The target is an FkbM family methyltransferase from Streptosporangiaceae, possibly a single domain of the protein: MTPGVALRSAVAGAMPLRWFGALIRAVYPRLDAELARAAEFVPRGGTAVDVGVWYGPWTAALRRLGCSVVAVEANPRLAALAAAAFPDVRVVSAAASDASGTARLWLPPGGRGAEATASLVHEAGEPVEVRTVTIDELGLSDVRFMKVDVEGHELAALRGAERTVRRDRPLLLVELETRHQDIALVIDLLAGWGYSGSVLTEGRWVPLERFDLAAHQAERAAEVARGFIPRLLRPGEEYVNMVLFRPRP

The starting binder is a nanobody (VHH) of 121 residues: QVQLVESGGGSVQAGGSLRLSCAASGVTSSIVRMGWFRQAPGKQREFVAAIIVSRGSTYYADSVKGRFTITRDNAKNTMYLQMDSLKPEDTAVYYCNALVYLGRKQFSYYWGQGTQVTVSS

The predicted pose of the binder on its target:
């Protein structure tokens, strides 16, 4: 190991997570297309559930929109950070799943430097045991919005929310990535619950029936594997992975 | 790619001042934060100061707060660190850093090669 490599790893973890979290909450709303437009579609009031909180940019936005927020985060360090950043928010430190119990979660490898780089989401890490819960067991009421972004575990999280979703008919914003899972299973589940999906592309919400999400992601898979910079810096290039599901009338 | 070039380091007596500059070039439109880190001999590299590009909000390590000021020239992709009331314990190699957003919750950061600051008693 060279001295330069060891020093970069230590420095990469030197910025306190609370300040990195504050940075993300300040800048990410401008960088994320759906979040930048949350005020246009998120219902005001009632309960909003943020599943897969990360550094809390959605939690922060939902609070500003007047929602009572419940945050569910599987990574214990991020859950603790969210609890500290949002003392008025119920933070559940668990993985949202189809049953309560325990599961293994692979955290990013290394020290605080590894935590500062967003690319660690897809790398092998050190396993930790975490609780699992269902959304249904949380005793929620008047749920008007739910964001589900749990890196390929969306199907299980949604199955565990069936009673809540059928009862309250919230808007659902769901991350669907073909590299993580068979996205048709999620789409079919939600269609069976009476939901239809739309994606935000080129500034407009387009029905999922008119946007081939799987082909869109397949065409960009090699470039995604090398990083997003070339694609995000070219005019007219975008990468779509969030689907807004609305209950059908 | 982003390239960062530091300048303005040097030697100064305790109580003196220096101004560091960091010029960013290359694909700079995705930079979300610029900042300074420093490394004294035999110690770990530590955070000094940062500025958020979009809002101008600043953050400082406790050891430099009130003495150092980070600013950015909006037109030039250049960040500055004004260092006043320098102390011998500020002696270090100072590194410019940029945090770059890659899309979809992915970030990376880039480092300059460093500039030496030496503060003598």
């Amino acid at each position: 190991m060279t001295p330069g490599v060891a020093l970069r790893s230590a420095v990469a973890g030197a910025m306190p997570l609370r300040w990195f979290g504050a940075l993300i909450r300040a800048v990410y709303p401008r960088l994320d297309a759906e979040l930048a437009r949350a005020a246009e579609f998120v219902p005001r009031g009632g309960t909003a559930v943020d599943v897969g909180v990360w550094y809390g940019p959605w939690t922060a936005a939902l609070r500003r929109l007047g929602c009572s927020v419940v945050a569910v985060e599987a990574n214990p360090r991020l859950a603790a950070l969210a609890a500290a950043a949002f003392p008025d928010v119920r933070v559940v430190s668990a993985a949202a799943s189809d049953a309560s119990g325990t599961a293994r979660l692979w955290l990013p490898p290394g020290g605080r430097g590894a935590e500062a780089t967003a690319s660690l989401v897809h790398e092998a890490g050190e396993p930790v045991e975490v609780r699992t819960v269902t959304i249904d067991e949380l005793g929620l009421s008047d749920v008007r919005f739910m964001k589900v972004d749990v890196e390929g575990h969306e199907l299980a999280a949604l199955r565990g929310a069936e009673r809540t979703v059928r009862r309250d008919r919230p808007l659902l914003l769901v991350e669907l990535e073909t590299r993580h899972q068979d996205i048709a299973l999620v789409i079919d589940l939600l269609a069976g619950w009476g939901y239809s999906g739309s994606v935000l592309t080129e500034g407009r919400w387009v029905p999922l029936e008119r946007f081939d999400l799987a082909a869109h992601q397949a065409e960009r898979a090699a470039e995604v594997a090398r990083g997003f910079i070339p694609r995000l810096l070219r005019p007219g290039e975008e990468y779509v992975n969030m689907v807004l599901f609305r209950p059908r009338p | 790619q982003v390239q960062l070039v530091e300048s303005g380091g040097g030697s100064v007596q305790a109580g003196g001042s220096l101004r560091l500059s960091c010029a960013a070039s290359g694909v700079t439109s995705s930079i979300v934060r610029m900042g300074w880190f420093r490394q004294a001999p035999g110690k770990q590299r530590e955070f000094v100061a940062a500025i958020i590009v979009s809002r101008g909000s600043t953050y400082y390590a406790d050891s430099v707060k009130g003495r150092f000021t980070i600013t950015r020239d909006n037109a030039k992709n250049t960040m500055y660190l004004q260092m006043d009331s320098l102390k011998p314990e500020d002696t270090a190699v100072y590194y410019c850093n940029a945090l770059v957003y890659l899309g979809r919750k992915q970030f990376s950061y880039y480092w300059g090669q460093g500039t030496q600051v030496t503060v003598s008693s």

Residues are numbered sequentially along each chain, without an antibody numbering scheme. All structures and binding outcomes here are computed, and none is measured.

The site is largely hydrophobic. The binder's framework, CDR1 and CDR2 cover a mostly helical stretch of the target that includes Val11, Met15, Trp19 and Leu23. CDR3 reaches target Phe20, Ile24, Tyr28 and Leu31, and loop residues including Trp54, Asp149, Phe228 and Tyr239. Each mutant is compared with the parent sequence, the best design up to that point.

## Mutant 1: position 54

The swap is Ser54 to Phe in CDR2, and the predicted effect on binding is stabilizing. Serine only grazes target Val27 and Arg30, whereas phenylalanine packs against both. The ring probably supplies nonpolar surface for the valine and the aliphatic part of the arginine. The pose shifts, and binder Arg104 gains contact with target Pro230. Phe54 is carried forward.

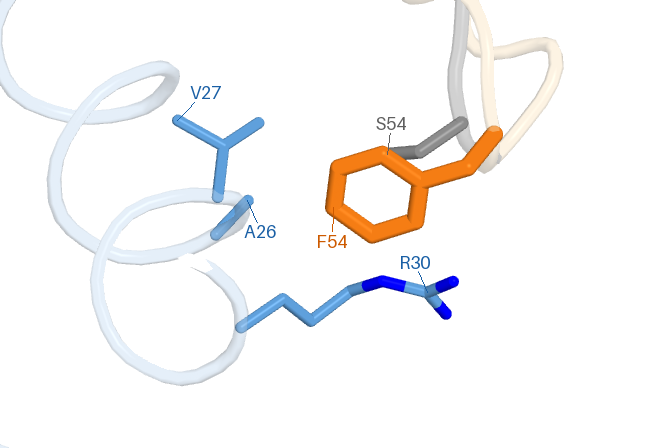
Ser54 to Phe near target Ala26, Val27 and Arg30, with the old side chain gray, the new one orange and target residues blue. The close-ups each come from a single predicted structure, whose polar contacts are dashed; a bond that most other predictions lack is treated as absent in the text.

## Mutant 2: positions 100, 104 and 108

For binding to the target, the CDR3 combination of Val100 to Ala, Arg104 to Pro and Ser108 to Tyr is predicted to be very harmful. No reliable pose emerges. In the parent, Arg104 hydrogen-bonds to the backbone of target Pro230 and Arg231 and rests on Tyr239, while the other two positions lack steady contacts. This mutant alone cannot show which swap matters.

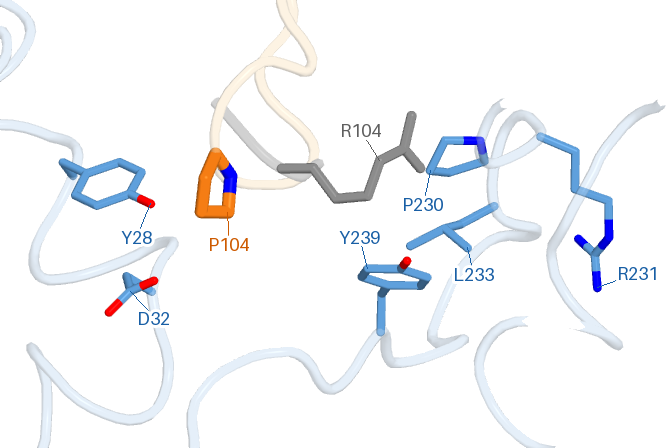
Arg104 to Pro near target Pro230, Arg231 and Tyr239.

## Mutant 3: positions 55, 107 and 108

Together, Arg55 to Gly, Phe107 to Glu and Ser108 to Ala appear to compromise predicted binding severely. The complex cannot be modelled with confidence. Binder Arg55 had contacted target Ala26, and Phe107 had lain against target Ile24 and Trp54. Burying a carboxylate in that nonpolar patch is a plausible cost, though the swap is not isolated.

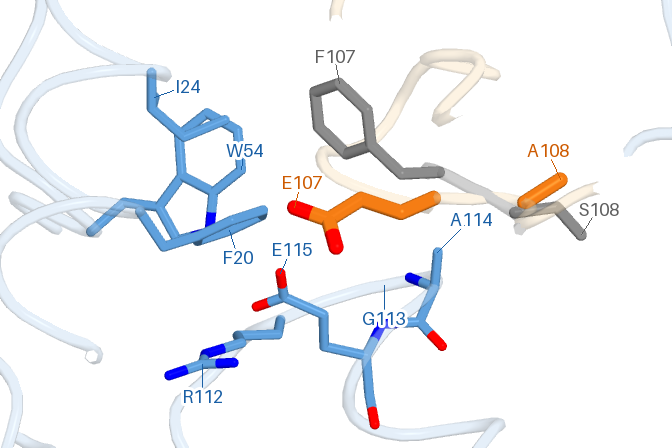
Phe107 to Glu and Ser108 to Ala near target Phe20, Ile24 and Trp54.

## Mutant 4: positions 33, 54 and 105

Given Arg33 to Lys, Phe54 to Tyr and Lys105 to Asn, the binder is expected to bind far worse. Its placement becomes uncertain. The parent's Lys105 lies against target Tyr28 and Trp54 and forms a salt bridge with Asp149, despite the nearby positive charge of target Lys147. Short, neutral asparagine cannot form that bridge. The other swaps alter side chains facing target Met15, Leu23, Val27 and Arg30, and may also contribute.

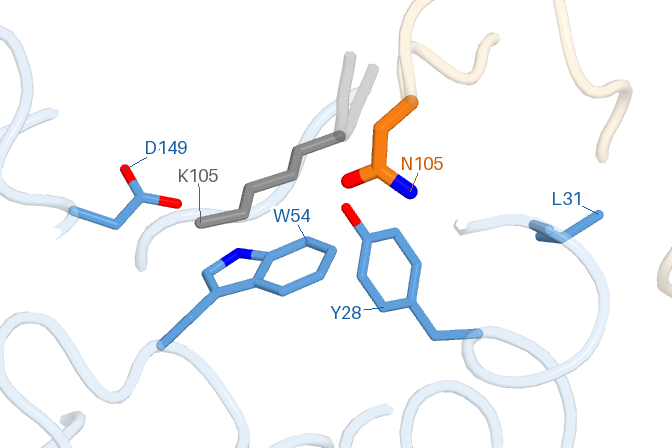
Lys105 to Asn near target Tyr28, Trp54 and Asp149.

## Mutant 5: positions 32 and 108

This mutant pairs Val32 to Thr with Ser108 to Thr, and the prediction is strongly destabilizing. It yields no dependable pose. Binder Val32, in CDR1, packs against target Leu31, and threonine replaces one of its methyl groups with a hydroxyl. That may weaken a hydrophobic contact. Ser108 has no persistent target contact to help interpret the second swap.

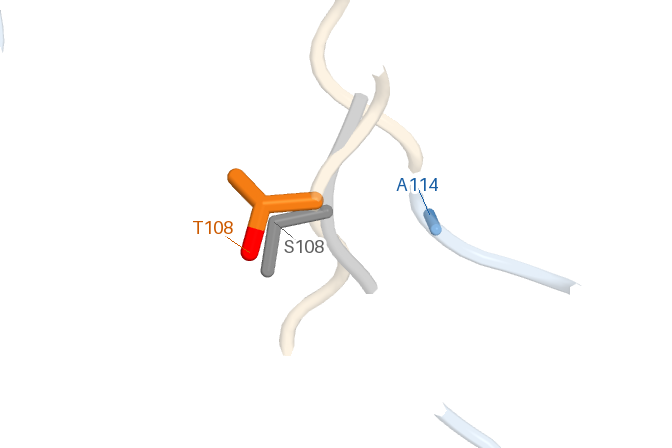
Ser108 to Thr near target Ala114.

## Mutant 6: positions 104 and 105

Swapping Arg104 to Val and Lys105 to Val is computed to do major harm to binding. No pose is well supported. Valine can reproduce neither the arginine's hydrogen bonds to the target backbone nor the lysine's salt bridge with target Asp149. Mutant 4 also removes Lys105, which suggests that this charge pair matters.

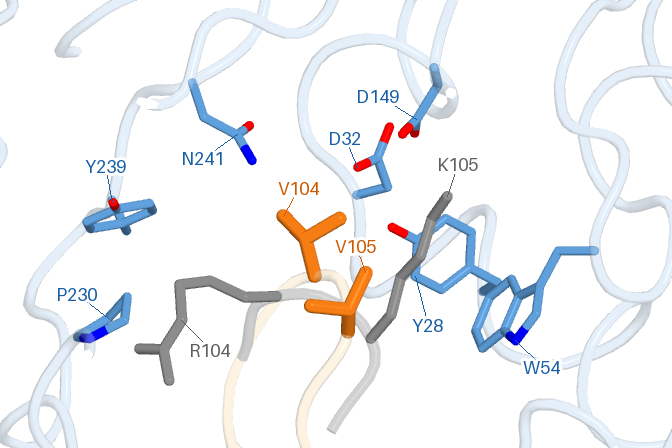
Arg104 to Val and Lys105 to Val near target Trp54, Asp149, Pro230 and Tyr239.

## Mutant 7: positions 57, 104 and 108

Ser57 to Thr, Arg104 to Pro and Ser108 to Tyr together appear to boost predicted binding. Pro104 gives up the arginine's hydrogen bonds and sits against target Tyr239 and Asn241, possibly stiffening CDR3. Tyr108 brushes target Ile229, and position 57 remains without steady contact. As the pose shifts, binder Phe47 reaches target Pro16. Binder Lys105 trades its packing on target Tyr28 for a backbone hydrogen bond and adds a salt bridge with Glu151.

Mutant 2 shares two of these swaps, so its result probably reflects Ala100, or else the absence of Thr57. The contacts explain neither possibility. All three swaps enter the parent sequence.

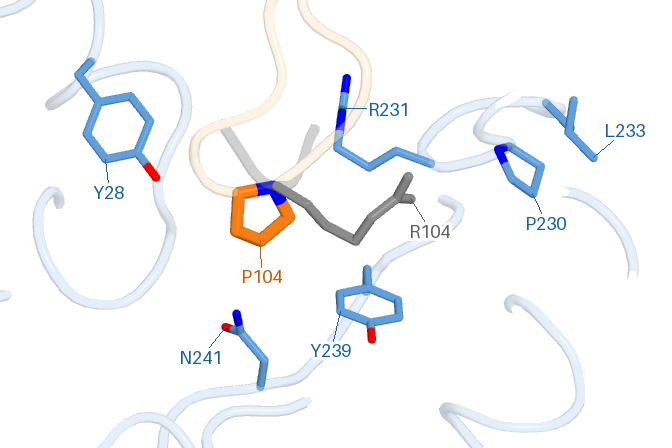
Arg104 to Pro near target Pro230, Tyr239 and Asn241.

## Mutant 8: positions 50, 55 and 109

If the binder receives Ala50 to Arg, Arg55 to Ser and Tyr109 to Phe, its predicted binding falls sharply. The model settles on no clear pose. All three original residues touch the target only lightly, so lost contacts explain little. Binder Ala50 lies close to target Met15, where a long, charged arginine may not fit.

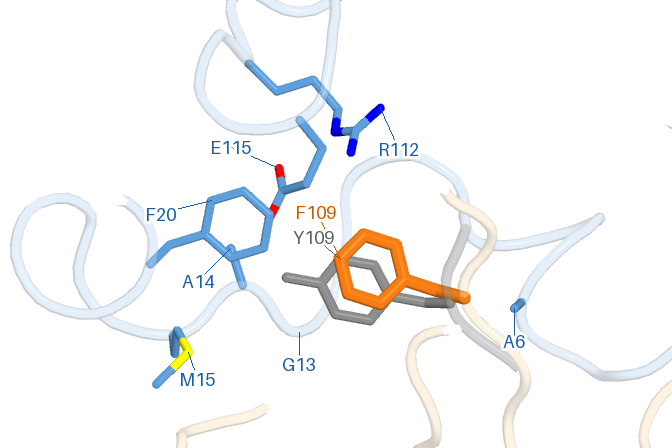
Tyr109 to Phe near target Gly13, Ala14, Met15 and Phe20.

## Mutant 9: positions 107 and 110

The swaps are Phe107 to Trp and Tyr110 to Phe, with a strongly destabilizing predicted effect. The resulting pose is unreliable. In the parent, Phe107 sits among target Ile24, Tyr28, Leu31 and Trp54, and the larger indole may crowd this pocket. Binder Tyr110 only skims target Gly4 and Ala6, although its swap cannot be excluded as a cause.

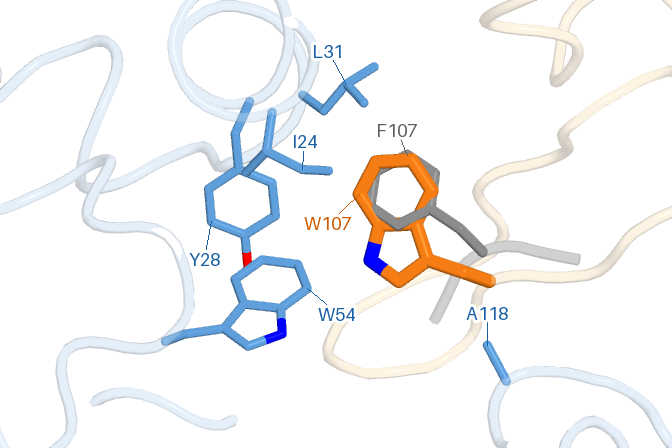
Phe107 to Trp near target Ile24, Tyr28, Leu31 and Trp54.

## Mutant 10: positions 32 and 109

For binding to the target, Val32 to Asp with Tyr109 to Asp is predicted to be highly damaging. No credible pose remains. One carboxylate replaces the valine against target Leu31, and the other replaces a tyrosine near target Ala14, Met15 and Phe20. Neither nonpolar setting is likely to repay the cost of stripping water from a negative charge.

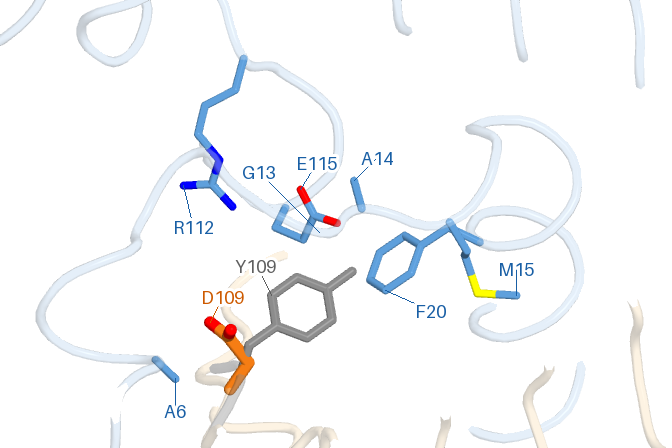
Tyr109 to Asp near target Ala14, Met15 and Phe20.

## Mutant 11: positions 101 and 103

Tyr101 to Phe with Gly103 to Thr appears to compromise computed binding greatly. The binder has no well-defined placement. Its Tyr101 had packed against target Leu31, which phenylalanine could also do, and Gly103 had no steady contact. The contacts thus leave the result unexplained, though branched threonine might strain CDR3.

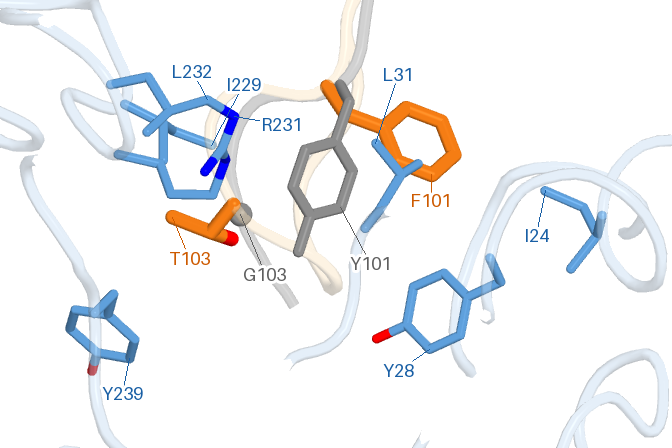
Tyr101 to Phe and Gly103 to Thr near target Tyr28, Leu31 and Leu232.

## Mutant 12: positions 33 and 103

With Arg33 to Ala and Gly103 to Ala, the binder is expected to bind better. Ala33 keeps the contact with target Leu23 but loses Met15, while Ala103 newly meets target Phe228. Removing a bulky charge from a hydrophobic face and adding a methyl beside an aromatic ring could both help.

The pose moves, bringing binder Ile52 onto target Val27 and binder Tyr59 onto target Leu23. Binder Phe37 and Leu99 lose their contacts with target Gly13 and Leu23, respectively. Both alanines are retained.

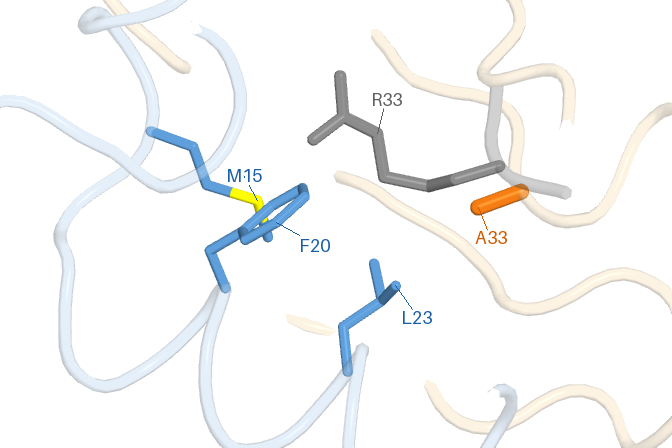
Arg33 to Ala near target Met15, Phe20 and Leu23.

## Mutant 13: positions 54 and 102

Here the swaps are Phe54 to Tyr and Leu102 to Met, and the prediction is heavily destabilizing. In a shifted pose, Tyr54 leaves target Val27 and Arg30 for Leu233. Met102 keeps target Gly227, Phe228 and Ile229 but loses Leu232. Binder Arg55 approaches the like-charged target Arg30, binder Tyr59 leaves target Leu23, and binder Lys105 loses its hydrogen bond to target Tyr28. New packing by binder Leu99 and Tyr101 apparently does not compensate.

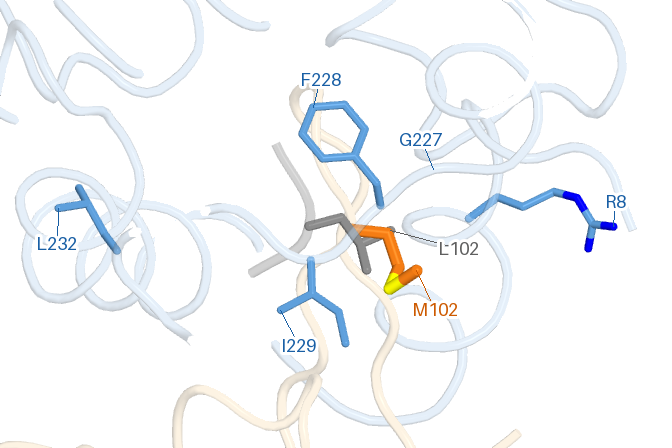
Leu102 to Met near target Gly227, Phe228, Ile229 and Leu232.

## Mutant 14: positions 101, 107 and 110

The combination of Tyr101 to Trp, Phe107 to Leu and Tyr110 to Leu is modelled as very harmful to binding. No trustworthy pose results. Tryptophan adds bulk beside target Leu31, and Leu107 may underfill the pocket between target Ile24, Tyr28, Leu31 and Trp54. With mutants 3 and 9, this suggests a close fit for phenylalanine. Binder Tyr110 has no steady contact in this parent.

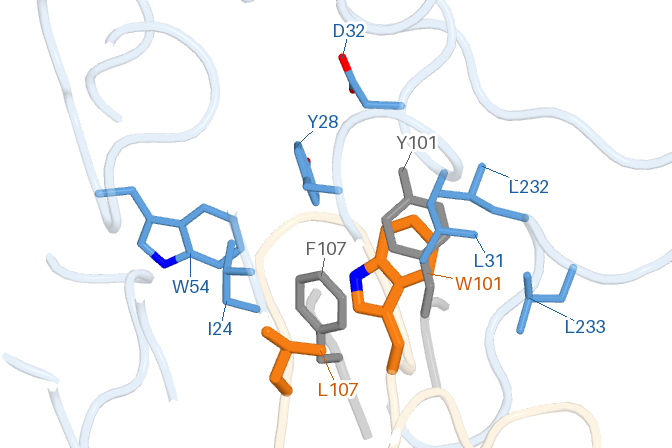
Phe107 to Leu and Tyr101 to Trp near target Ile24, Tyr28, Leu31 and Trp54.

## Mutant 15: positions 30 and 101

Ser30 to Thr with Tyr101 to Arg appears to reduce predicted binding drastically. The pose is again poorly determined. Binder Ser30 makes no lasting contact, whereas Arg101 replaces a ring against target Leu31 with a flexible, charged chain. Since mutants carrying Phe or Trp here also fare badly, both tyrosine's shape and its hydroxyl may matter.

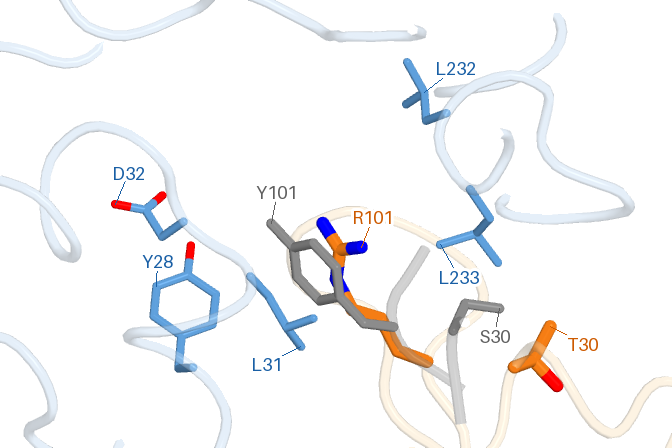
Tyr101 to Arg and Ser30 to Thr near target Tyr28, Leu31 and Asp32.

## Mutant 16: positions 59 and 109

If given Tyr59 to Phe and Tyr109 to Lys, the binder is predicted to bind better. Phe59 keeps the contacts with target Trp19, Ala22 and Leu23, a nonpolar surface that seems not to need the hydroxyl. Lys109 replaces glancing contacts with a hydrogen bond to the backbone of target Gly13, and binder Phe37 regains that same residue. Lysine can donate to a backbone carbonyl, which the Phe and Asp tried earlier cannot. Both swaps join the parent sequence, with their separate contributions unresolved.

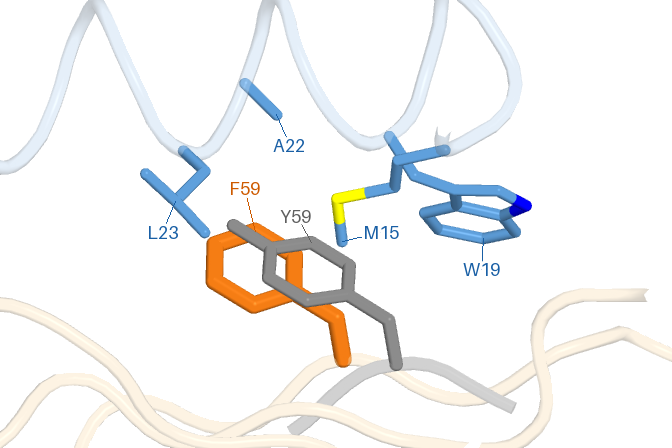
Tyr59 to Phe near target Trp19, Ala22 and Leu23.

## Mutant 17: positions 54 and 102

This mutant carries Phe54 to Ala and Leu102 to Glu, and the computed effect is severely destabilizing. No convincing pose is found. Alanine is probably too short to cover target Val27 and Arg30. Glutamate puts a charge where leucine nestles among target Phe228, Ile229, Arg231 and Leu232, with a backbone hydrogen bond to Arg231. Either loss could account for the result.

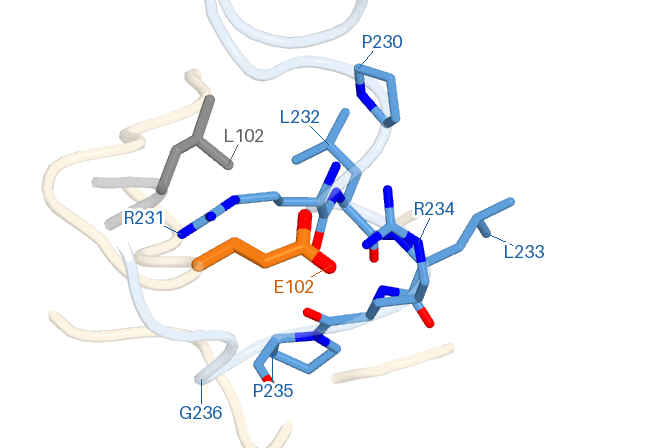
Leu102 to Glu near target Pro230, Arg231 and Leu232.

## What the predictions favor

The best design is mutant 16, with a confidently modelled interface and far better predicted binding than the start. It carries Ala33, Phe54, Thr57, Phe59, Ala103, Pro104, Tyr108 and Lys109: QVQLVESGGGSVQAGGSLRLSCAASGVTSSIVAMGWFRQAPGKQREFVAAIIVFRGTTFYADSVKGRFTITRDNAKNTMYLQMDSLKPEDTAVYYCNALVYLAPKQFYKYWGQGTQVTVSS

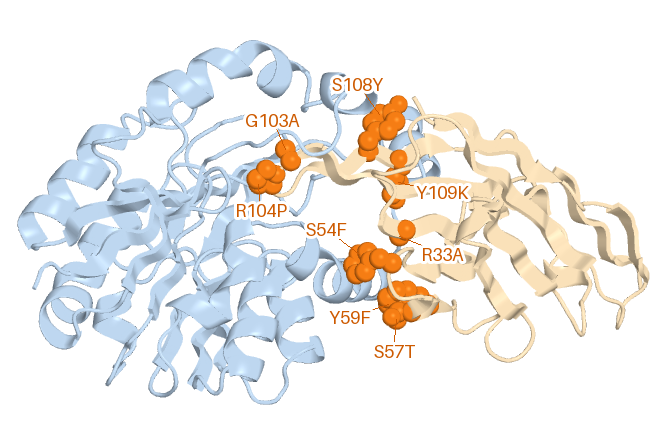
The final complex, with the target pale blue, the binder pale orange and side chains that differ from the start as orange spheres.

The predictions favor nonpolar coverage of the target's helical face. Binder Phe54, the only swap tested alone, covers target Val27 and Arg30. Binder Phe59 and the small Ala33 meet target Leu23, binder Val32 and Tyr101 meet target Leu31, and framework Phe37 and Phe47 cover target Met15.

In CDR3, the predictions favor Phe107 in the pocket beside target Trp54, Leu102 and Tyr108 against target Ile229 and Leu232, and compact Ala103 and Pro104 against target Phe228 and Tyr239, respectively. They also favor lysines where polar partners exist: binder Lys105 at target Asp149 and Glu151, and binder Lys109 at the backbone of target Gly13.

The changes to avoid, all inferred from combined swaps, are polar or acidic residues at binder positions 32, 102 and 107, removal of Lys105, and replacement of the rings at 54, 101 and 107, even by other aromatics.